Biochemist: The target is phosphoribosyl-AMP cyclohydrolase from Vesicomyosocius okutanii subsp. Calyptogena okutanii.

Target sequence: MSALKQIKFDEKGLIPAISQDFKTGEILMFAWMNQESLKLTIKKQQAVYYSRSRQKIWFKGEESGHIQHIKEIFTDCDNDVILLKIEQIGGISCHTGRISCFFQQLDKKNWKIITNMIKNPRDIYG

Starting minibinder: GKLTPSERRRLANYVDYGAFYMDQNGATPEEAVAYLEKNVDMGDPKVSKYVLRKVLERLKRSAQ

Co-folded model of the target and the binder:
């Protein structure tokens, strides 16, 4: 796929990926991709990420059903970040049971939780 | 038997990745399944073992 030749993976073969809700514009999560997971994301039109700690590809939402359907894929001016505009099935992108993983806001001295869980992670994963 | 919704999603995903790997590398179905086991985060080993057997059967049929 010639489009991938333009993409600049880092020295570990990885690229950061930001997922954004296609309808609301909310930034949902940040994850990493390698070349294979990006190819799979494009082919399946479903988000596939790479776990740095486990050194393995993971299919987002495979267990829970909270898959991320791809609507649009962007890269930045230097071609070293991926932006995924997605439809979040089930409305929960974060393993904490929240819409977004960005639920803690700096409030002068402290980090304040600004959103409640939609579902308890225990209820999602069984 | 019947697959759970999670098992169905896993089957589809792993068949897609296995077929992709076979196409890119000229691999056999068995080599593709071994690669998947090493390189995909599959969660519960008991569930993944069952699903991978189905994946192998599916990849063998499509290689005909």
């Amino acid at each position: 796929m010639s489009a991938l030749k333009q993409i600049k993976f880092d020295e570990k073969g990885l690229i950061p990926a930001i997922s954004q809700d296609f309808k609301t514009g909310e930034i949902l999560m940040f994850a990493w991709m390698n070349q294979e997971s990006l190819k799979l994301t494009i082919k399946k039109q479903q988000a596939v990420y790479y776990s740095r700690s486990r050194q393995k590809i993971w299919f987002k939402g495979e267990e829970s059903g909270h898959i991320q359907h791809i609507k649009e894929i962007f890269t930045d001016c230097d071609n070293d970040v991926i932006l995924l505009k997605i439809e979040q099935i089930g409305g929960i992108s974060c393993h904490t049971g929240r819409i977004s993983c960005f639920f803690q806001q700096l409030d002068k001295k402290n980090w304040k939780i600004i959103t409640n869980m939609i579902k308890n992670p225990r209820d999602i994963y069984g | 038997g019947k697959l759970t919704p999670s098992e169905r999603r896993r089957l589809a995903n792993y068949v897609d990745y296995g077929a992709f790997y076979m196409d890119q590398n000229g691999a056999t179905p068995e080599e593709a399944v071994a690669y998947l086991e090493k390189n995909v985060d599959m969660g519960d080993p008991k569930v993944s073992k069952y699903v991978l057997r189905k994946v192998l059967e599916r990849l063998k049929r499509s290689a005909q």

Structural biologist: Every structure and binding outcome here is predicted, not measured.

Biochemist: Is S6P/A12M/N39S in the binder deleterious to binding of the target?

Structural biologist: Yes, the prediction is strongly deleterious, and the candidate cannot be placed reliably. In the starting binder, S6 rests against target E63, A12 grazes target K44, and N39 makes a backbone hydrogen bond with target I57. Proline could disturb the first helix, but the three effects cannot be separated.

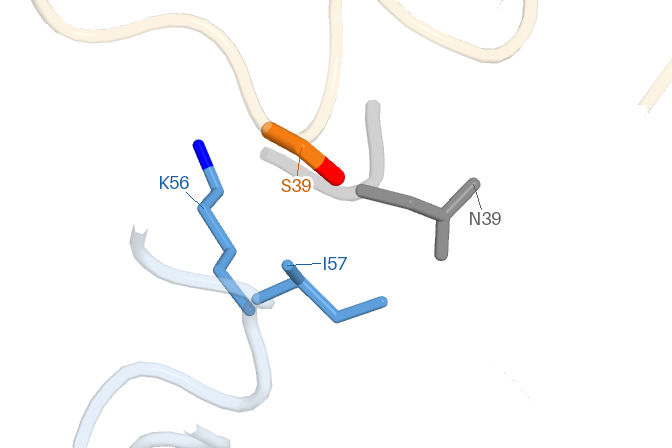
N39S overlaid on the earlier pose near target K56 and I57, with old side chains gray, new ones orange and target residues blue. Throughout, dashed lines are the polar contacts of just the one model drawn; the discussion ignores those that don't recur across predictions.

Biochemist: After R10K, does the binder bind the target more or less avidly?

Structural biologist: More avidly, the prediction suggests. In the binder's first helix, arginine lies against target E62 but forms a salt bridge only with target E63. Lysine keeps those contacts and bridges to both glutamates, so its compact charged tip may fit this acidic loop better. This becomes the running best.

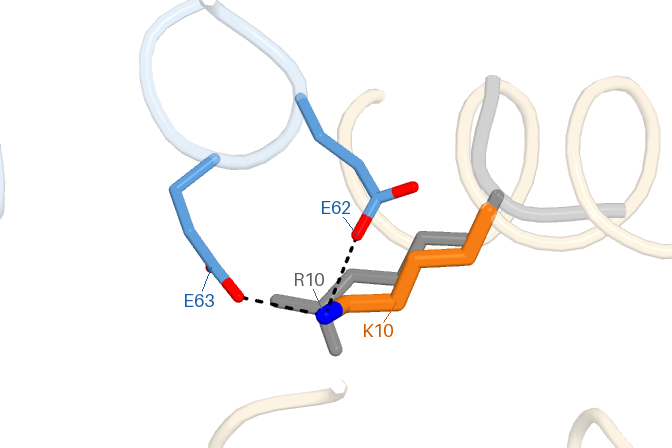
R10K beside target E62 and E63.

Biochemist: Is the binder worse than the running best after S6K/Y35R/V40D/D41E?

Structural biologist: Yes, it is predicted to bind far worse, with no dependable pose. The swaps disturb binder S6 against target E63, Y35's hydrogen bond to target E36, V40 against target F59, and D41's salt bridge with target R54. A carboxylate beside phenylalanine could be costly, though that swap is not isolated.

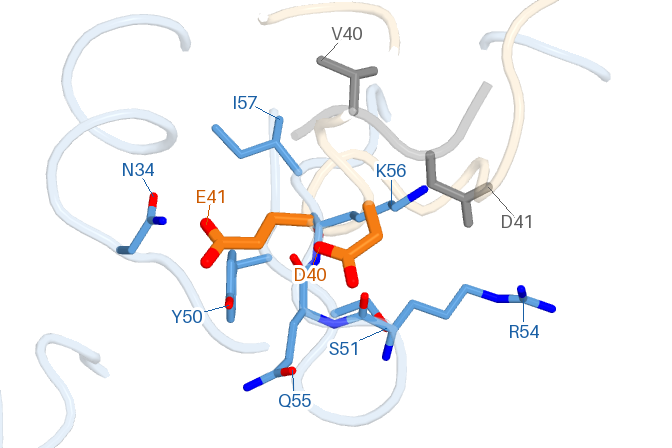
V40D and D41E overlaid on the earlier pose, near target R54, K56 and I57.

Biochemist: Which direction does affinity move with Y17H?

Structural biologist: Sharply downward in the prediction, which finds no convincing pose. Binder Y17, in the first helix, hydrogen-bonds to target E36 and covers target L40, I57 and F59. Histidine is smaller and more polar, and with these particular neighbors it may leave that hydrophobic patch poorly covered.

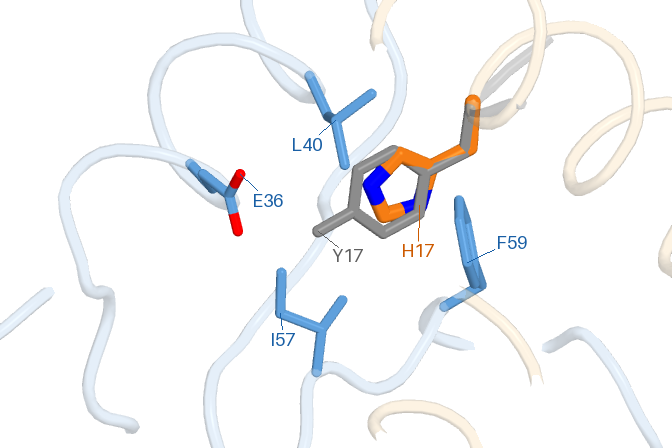
Y17H overlaid on the earlier pose, with target E36, L40, I57 and F59.

Biochemist: Does K10R/N13L/Y14W/D41E harm binding?

Structural biologist: Yes, severely, according to the model, and the binder sits differently. Binder positions 10, 14 and 41 lose all steady contact, while L13 meets target P121. Previously, binder N13 hydrogen-bonded to target K44 and E62, and Y14 to target E62. Leucine cannot make such side-chain bonds and tryptophan is bulkier, so that polar network may have come apart.

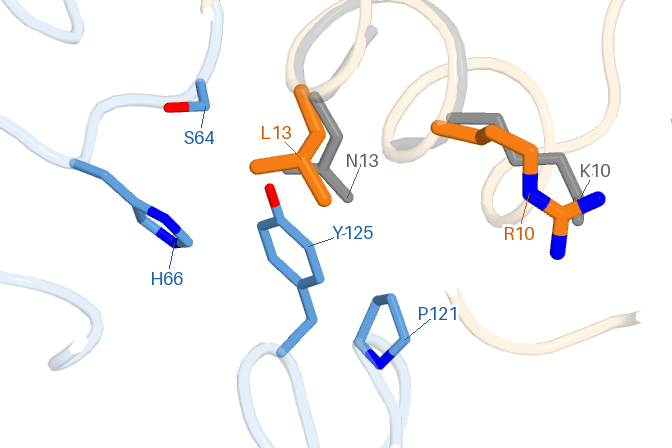
N13L and K10R, with the old binder overlaid on the candidate's pose, near target S64, H66, P121 and Y125.

Biochemist: After K10H/F20I/E37Q/K38E, is binding more or less avid?

Structural biologist: Much less avid, the model suggests, with no trustworthy placement. Mostly neutral histidine is a poor substitute for binder K10's salt bridges, and isoleucine has less reach than binder F20, which lies across target K39, L40 and K43. Binder E37 and K38 only skim target K56. Any of the four could contribute.

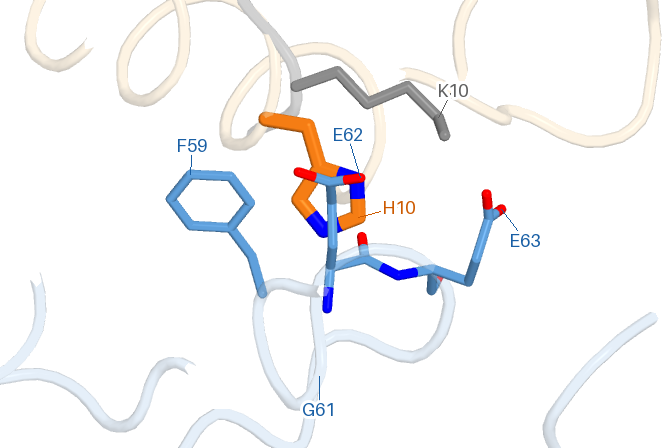
K10H overlaid on the earlier pose, near target F59, E62 and E63.

Biochemist: Is R9Q/Y17H/F20Y a worse binder than the running best?

Structural biologist: Yes, far worse by prediction, and its position is unresolved. Binder R9 hydrogen-bonds to the backbone of target E62 and E63, which shorter glutamine may not reach. Y17H alone already costs a great deal in this background, so we learn little about the other swaps, except that together they do not rescue it.

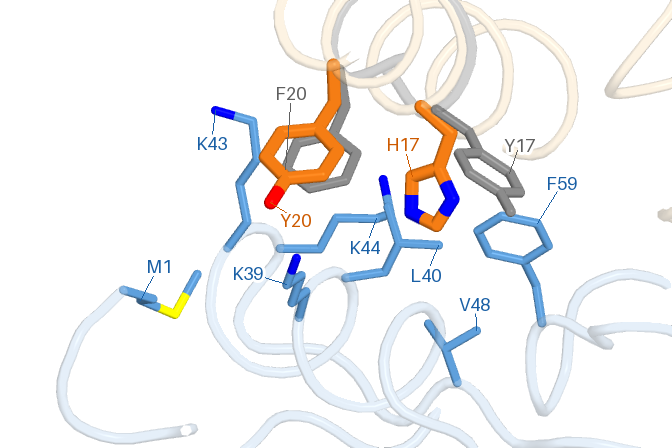
Y17H and F20Y overlaid on the earlier pose, near target K39, L40, K43 and F59.

Biochemist: Which way does affinity go with A12E/A19L/Q24D?

Structural biologist: Upward, as computed. Binder Q24 only brushes target K39, whereas D24 forms salt bridges with target K39 and K43. Binder position 12 still just grazes target K44, and 19 has no steady contact either way. Matching an acid to the lysine-rich helix is the likeliest explanation, though unproven. All three swaps carry forward.

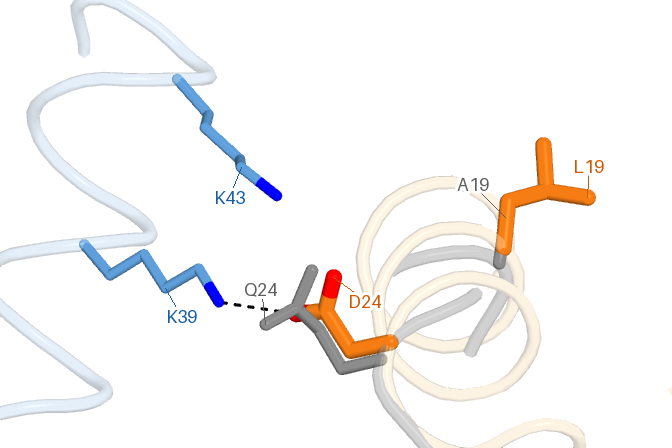
Q24D and A19L, with target K39 and K43.

Biochemist: Is R8Q/Y17H/F20M/Y35H deleterious?

Structural biologist: No, it is predicted to be advantageous, and it becomes the running best. Binder H17 keeps the hydrogen bond to target E36 and touches target L40 and F59, losing I57. Flexible M20 reaches target K39 as well as L40 and K43. Binder H35 preserves tyrosine's bond to target E36, while position 8 stays off the interface. Binder D16 also settles against target K44, and binder K38 gains a backbone hydrogen bond to target K56. So histidine's fate at 17 depends on context, although which accompanying change accommodates it is unclear.

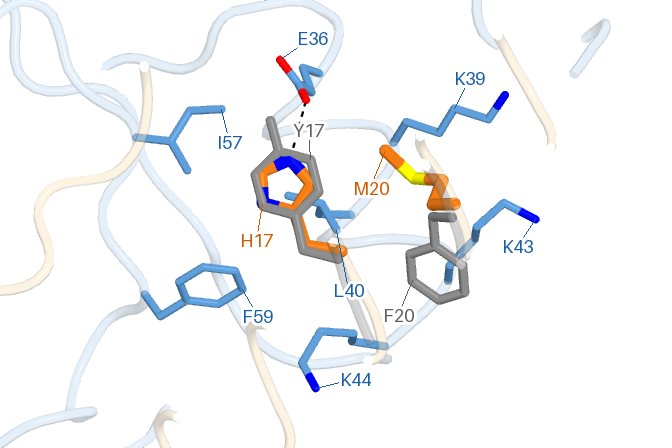
Y17H and F20M among target E36, K39, L40, K43 and F59.

Biochemist: After N13S/H17P/M42N, does it bind more or less avidly?

Structural biologist: Far less avidly in the prediction, with no credible docking. Proline removes binder H17's ring and probably kinks the first helix. Serine may be too short to link target K44 and E62 as binder N13 does. Binder M42, in the loop, has only a glancing contact with target E63 to lose.

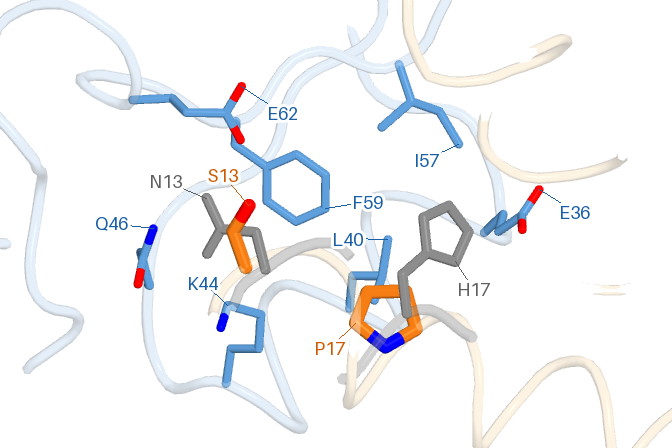
N13S and H17P overlaid on the earlier pose, near target E36, K44, F59 and E62.

Biochemist: Does H17W/M20Q/D24Q bind worse than the running best?

Structural biologist: Yes, much worse as modelled, and in another pose. Binder W17 now meets target I92, H95 and G97. Q20 lies by target W58 and H95 and hydrogen-bonds to target K60 and S93, while Q24 bonds to target F30's backbone. These contacts apparently cannot replace the cover over target L40 and the salt bridge to target K39.

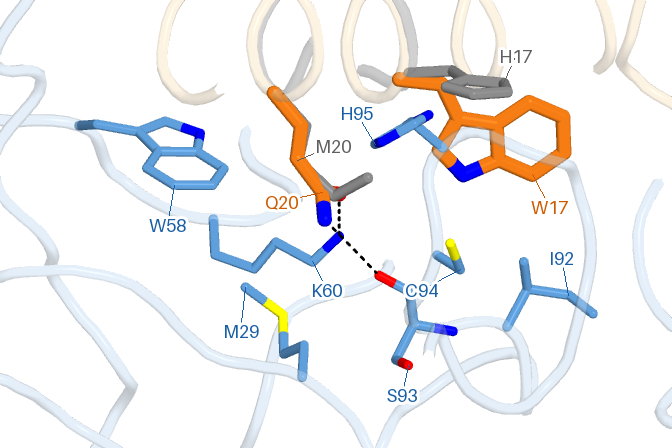
M20Q and H17W, with the old binder overlaid on the candidate's pose, near target W58, K60, I92 and H95.

Biochemist: Where does K10I take the affinity?

Structural biologist: Steeply downward, by prediction. Isoleucine still touches target E62, but the salt bridges to target E62 and E63 vanish. Neighboring binder Y14 also loses its hold on target E62, and a new contact between binder N13 and target K44 does not compensate. This single swap argues that position 10 needs positive charge.

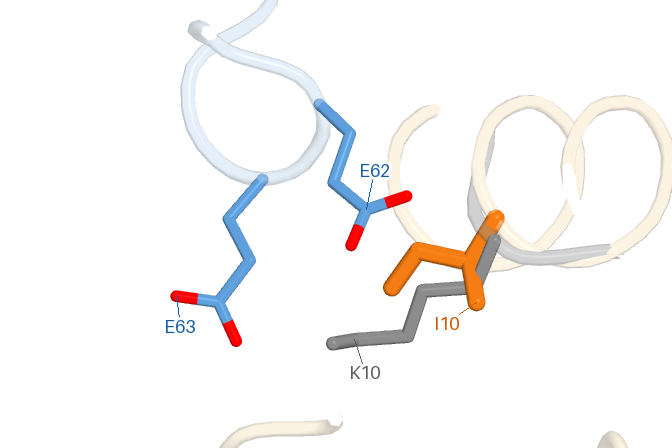
K10I beside target E62 and E63.

Biochemist: Is R9N/H35V/N39G harmful to binding?

Structural biologist: Yes, very harmful in the model, leaving the pose uncertain. Asparagine lacks binder R9's reach along target E62, G65 and I67, and valine cannot reproduce binder H35's hydrogen bond to target E36. Glycine at binder 39 could still bond to target I57 through its backbone, but may loosen the second helix's end.

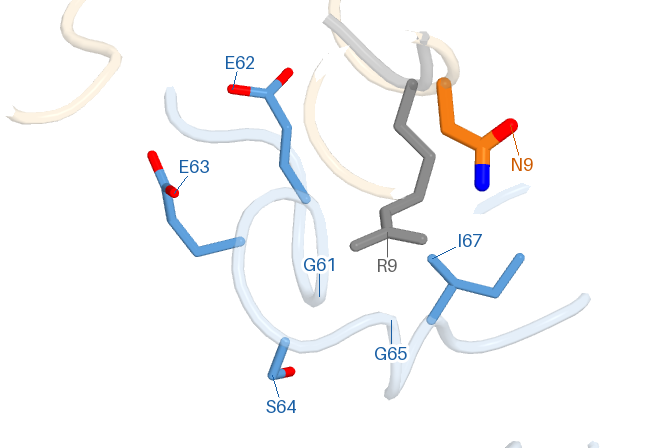
R9N overlaid on the earlier pose, near target E62, E63, G65 and I67.

Biochemist: After N13Y/H35Y/G43Q, is the target held more or less avidly?

Structural biologist: Much less avidly, we would expect, and no reliable complex emerges. Tyrosine at binder 35 has bonded to target E36 in earlier designs, so suspicion falls elsewhere. A large ring at binder 13 may crowd target K44, F59 and E62. Binder G43 hardly meets target E63, but replacing it could strain the loop.

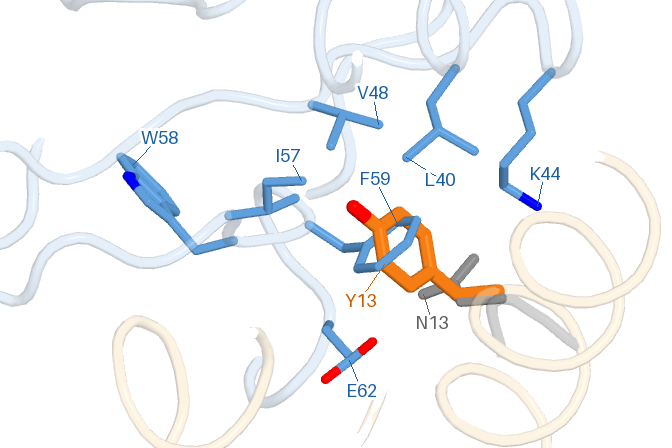
N13Y overlaid on the earlier pose, near target K44, F59 and E62.

Biochemist: Is E12Q/Y21H/D41E/M42D worse than the running best?

Structural biologist: Yes, predicted binding is far worse, with no settled pose. Binder positions 12, 21 and 42 make only marginal contacts. Binder D41, however, pairs with target R54, rests on target K56 and bonds backbone to backbone with target I57. Glutamate keeps the charge but may overshoot, though D41E never appears alone.

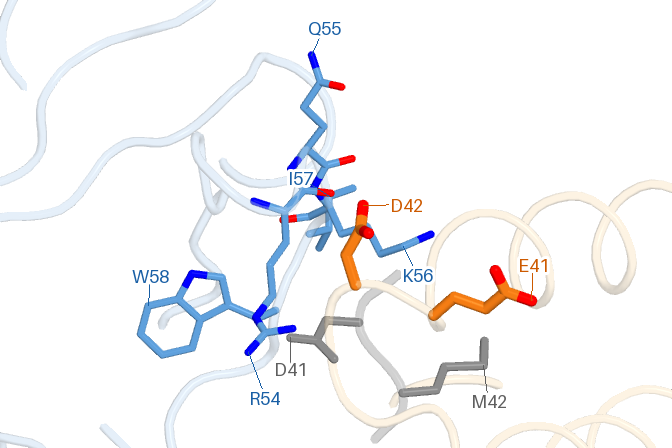
D41E and M42D overlaid on the earlier pose, near target R54, K56 and I57.

Biochemist: Which direction does affinity move with E12R/Y14V/D24F?

Structural biologist: A long way down, as computed. Binder V14 loses tyrosine's contacts with target F59 and E62. F24 touches target K39 but cannot form a salt bridge, and R12 has no steady partner. Binder D16 and V40 also lose their packing against target K44 and F59, respectively, suggesting that the interface loosens broadly.

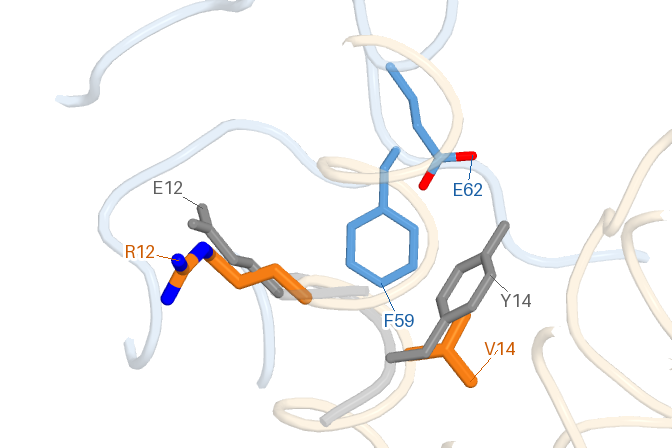
Y14V and E12R, with target F59 and E62.

Biochemist: Is R9Y/K10R/H17F/Y21F deleterious?

Structural biologist: Yes, it is predicted to weaken binding, though less drastically. Binder Y9 trades arginine's backbone bonds for a hydrogen bond to target Q46. R10 bridges only to target E62, and binder S6 leaves target E63. F17 adds contact with target I57 but loses the bond to target E36, while position 21 remains marginal. A weaker grip on the acidic loop may outweigh the added hydrophobic contact.

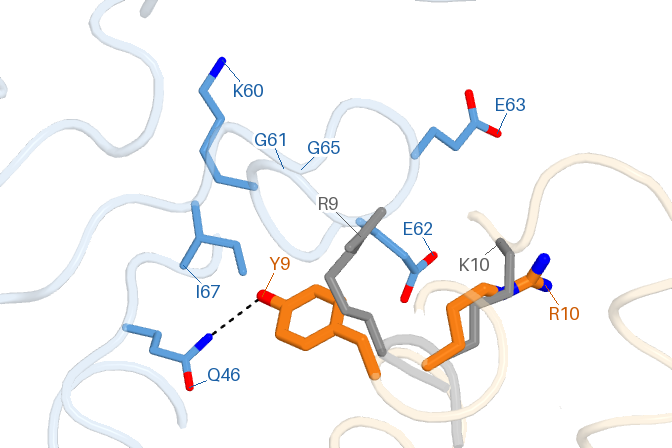
R9Y and K10R near target Q46, E62, E63 and I67.

Biochemist: Which design comes out best overall?

Structural biologist: The one carrying R8Q/R10K/A12E/Y17H/A19L/F20M/Q24D/Y35H. It has a confident modelled interface and is predicted to bind far better than the starting binder.

Its sequence: GKLTPSEQRKLENYVDHGLMYMDDNGATPEEAVAHLEKNVDMGDPKVSKYVLRKVLERLKRSAQ

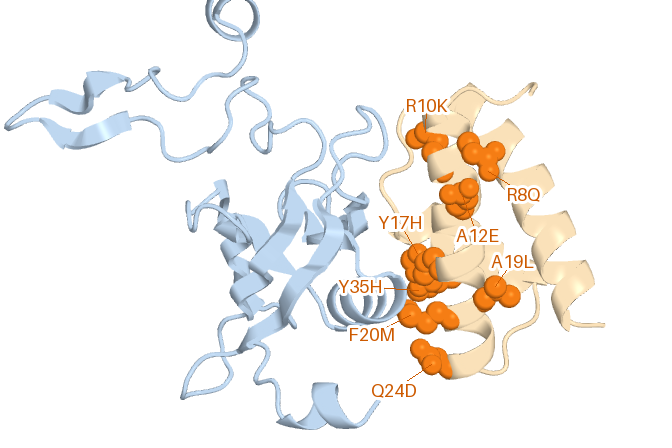
The final complex, with the target pale blue, the binder pale orange and side chains that differ from the start as orange spheres.

Biochemist: What does this target want from a binder?

Structural biologist: The predictions favor a first helix that matches the target's charges at both ends. Binder R9 grips the backbone of target E62 and E63, and K10 pairs with their side chains. Further along, binder D16 and D24 pair with target K44 and K39.

Between them, the models favor side chains that both pack and hydrogen-bond: a compact amide at binder 13, tyrosine at 14, and a polar ring at 17, all touching target F59. Histidine serves at 17 only in the right company, and flexible, hydrophobic M20 covers target L40. In the second helix and following loop, the favored design bonds to target E36 through H35, covers target F59 with V40, pairs D41 with target R54, and meets target I57 backbone to backbone.

The clearest things to avoid are losing the charge at binder 10 and introducing histidine at 17 on its own into the earlier background. Helix prolines, replacements of R9, N13 or Y14, and lengthening D41 also accompany predicted losses, but always alongside other swaps, so those cautions are less certain.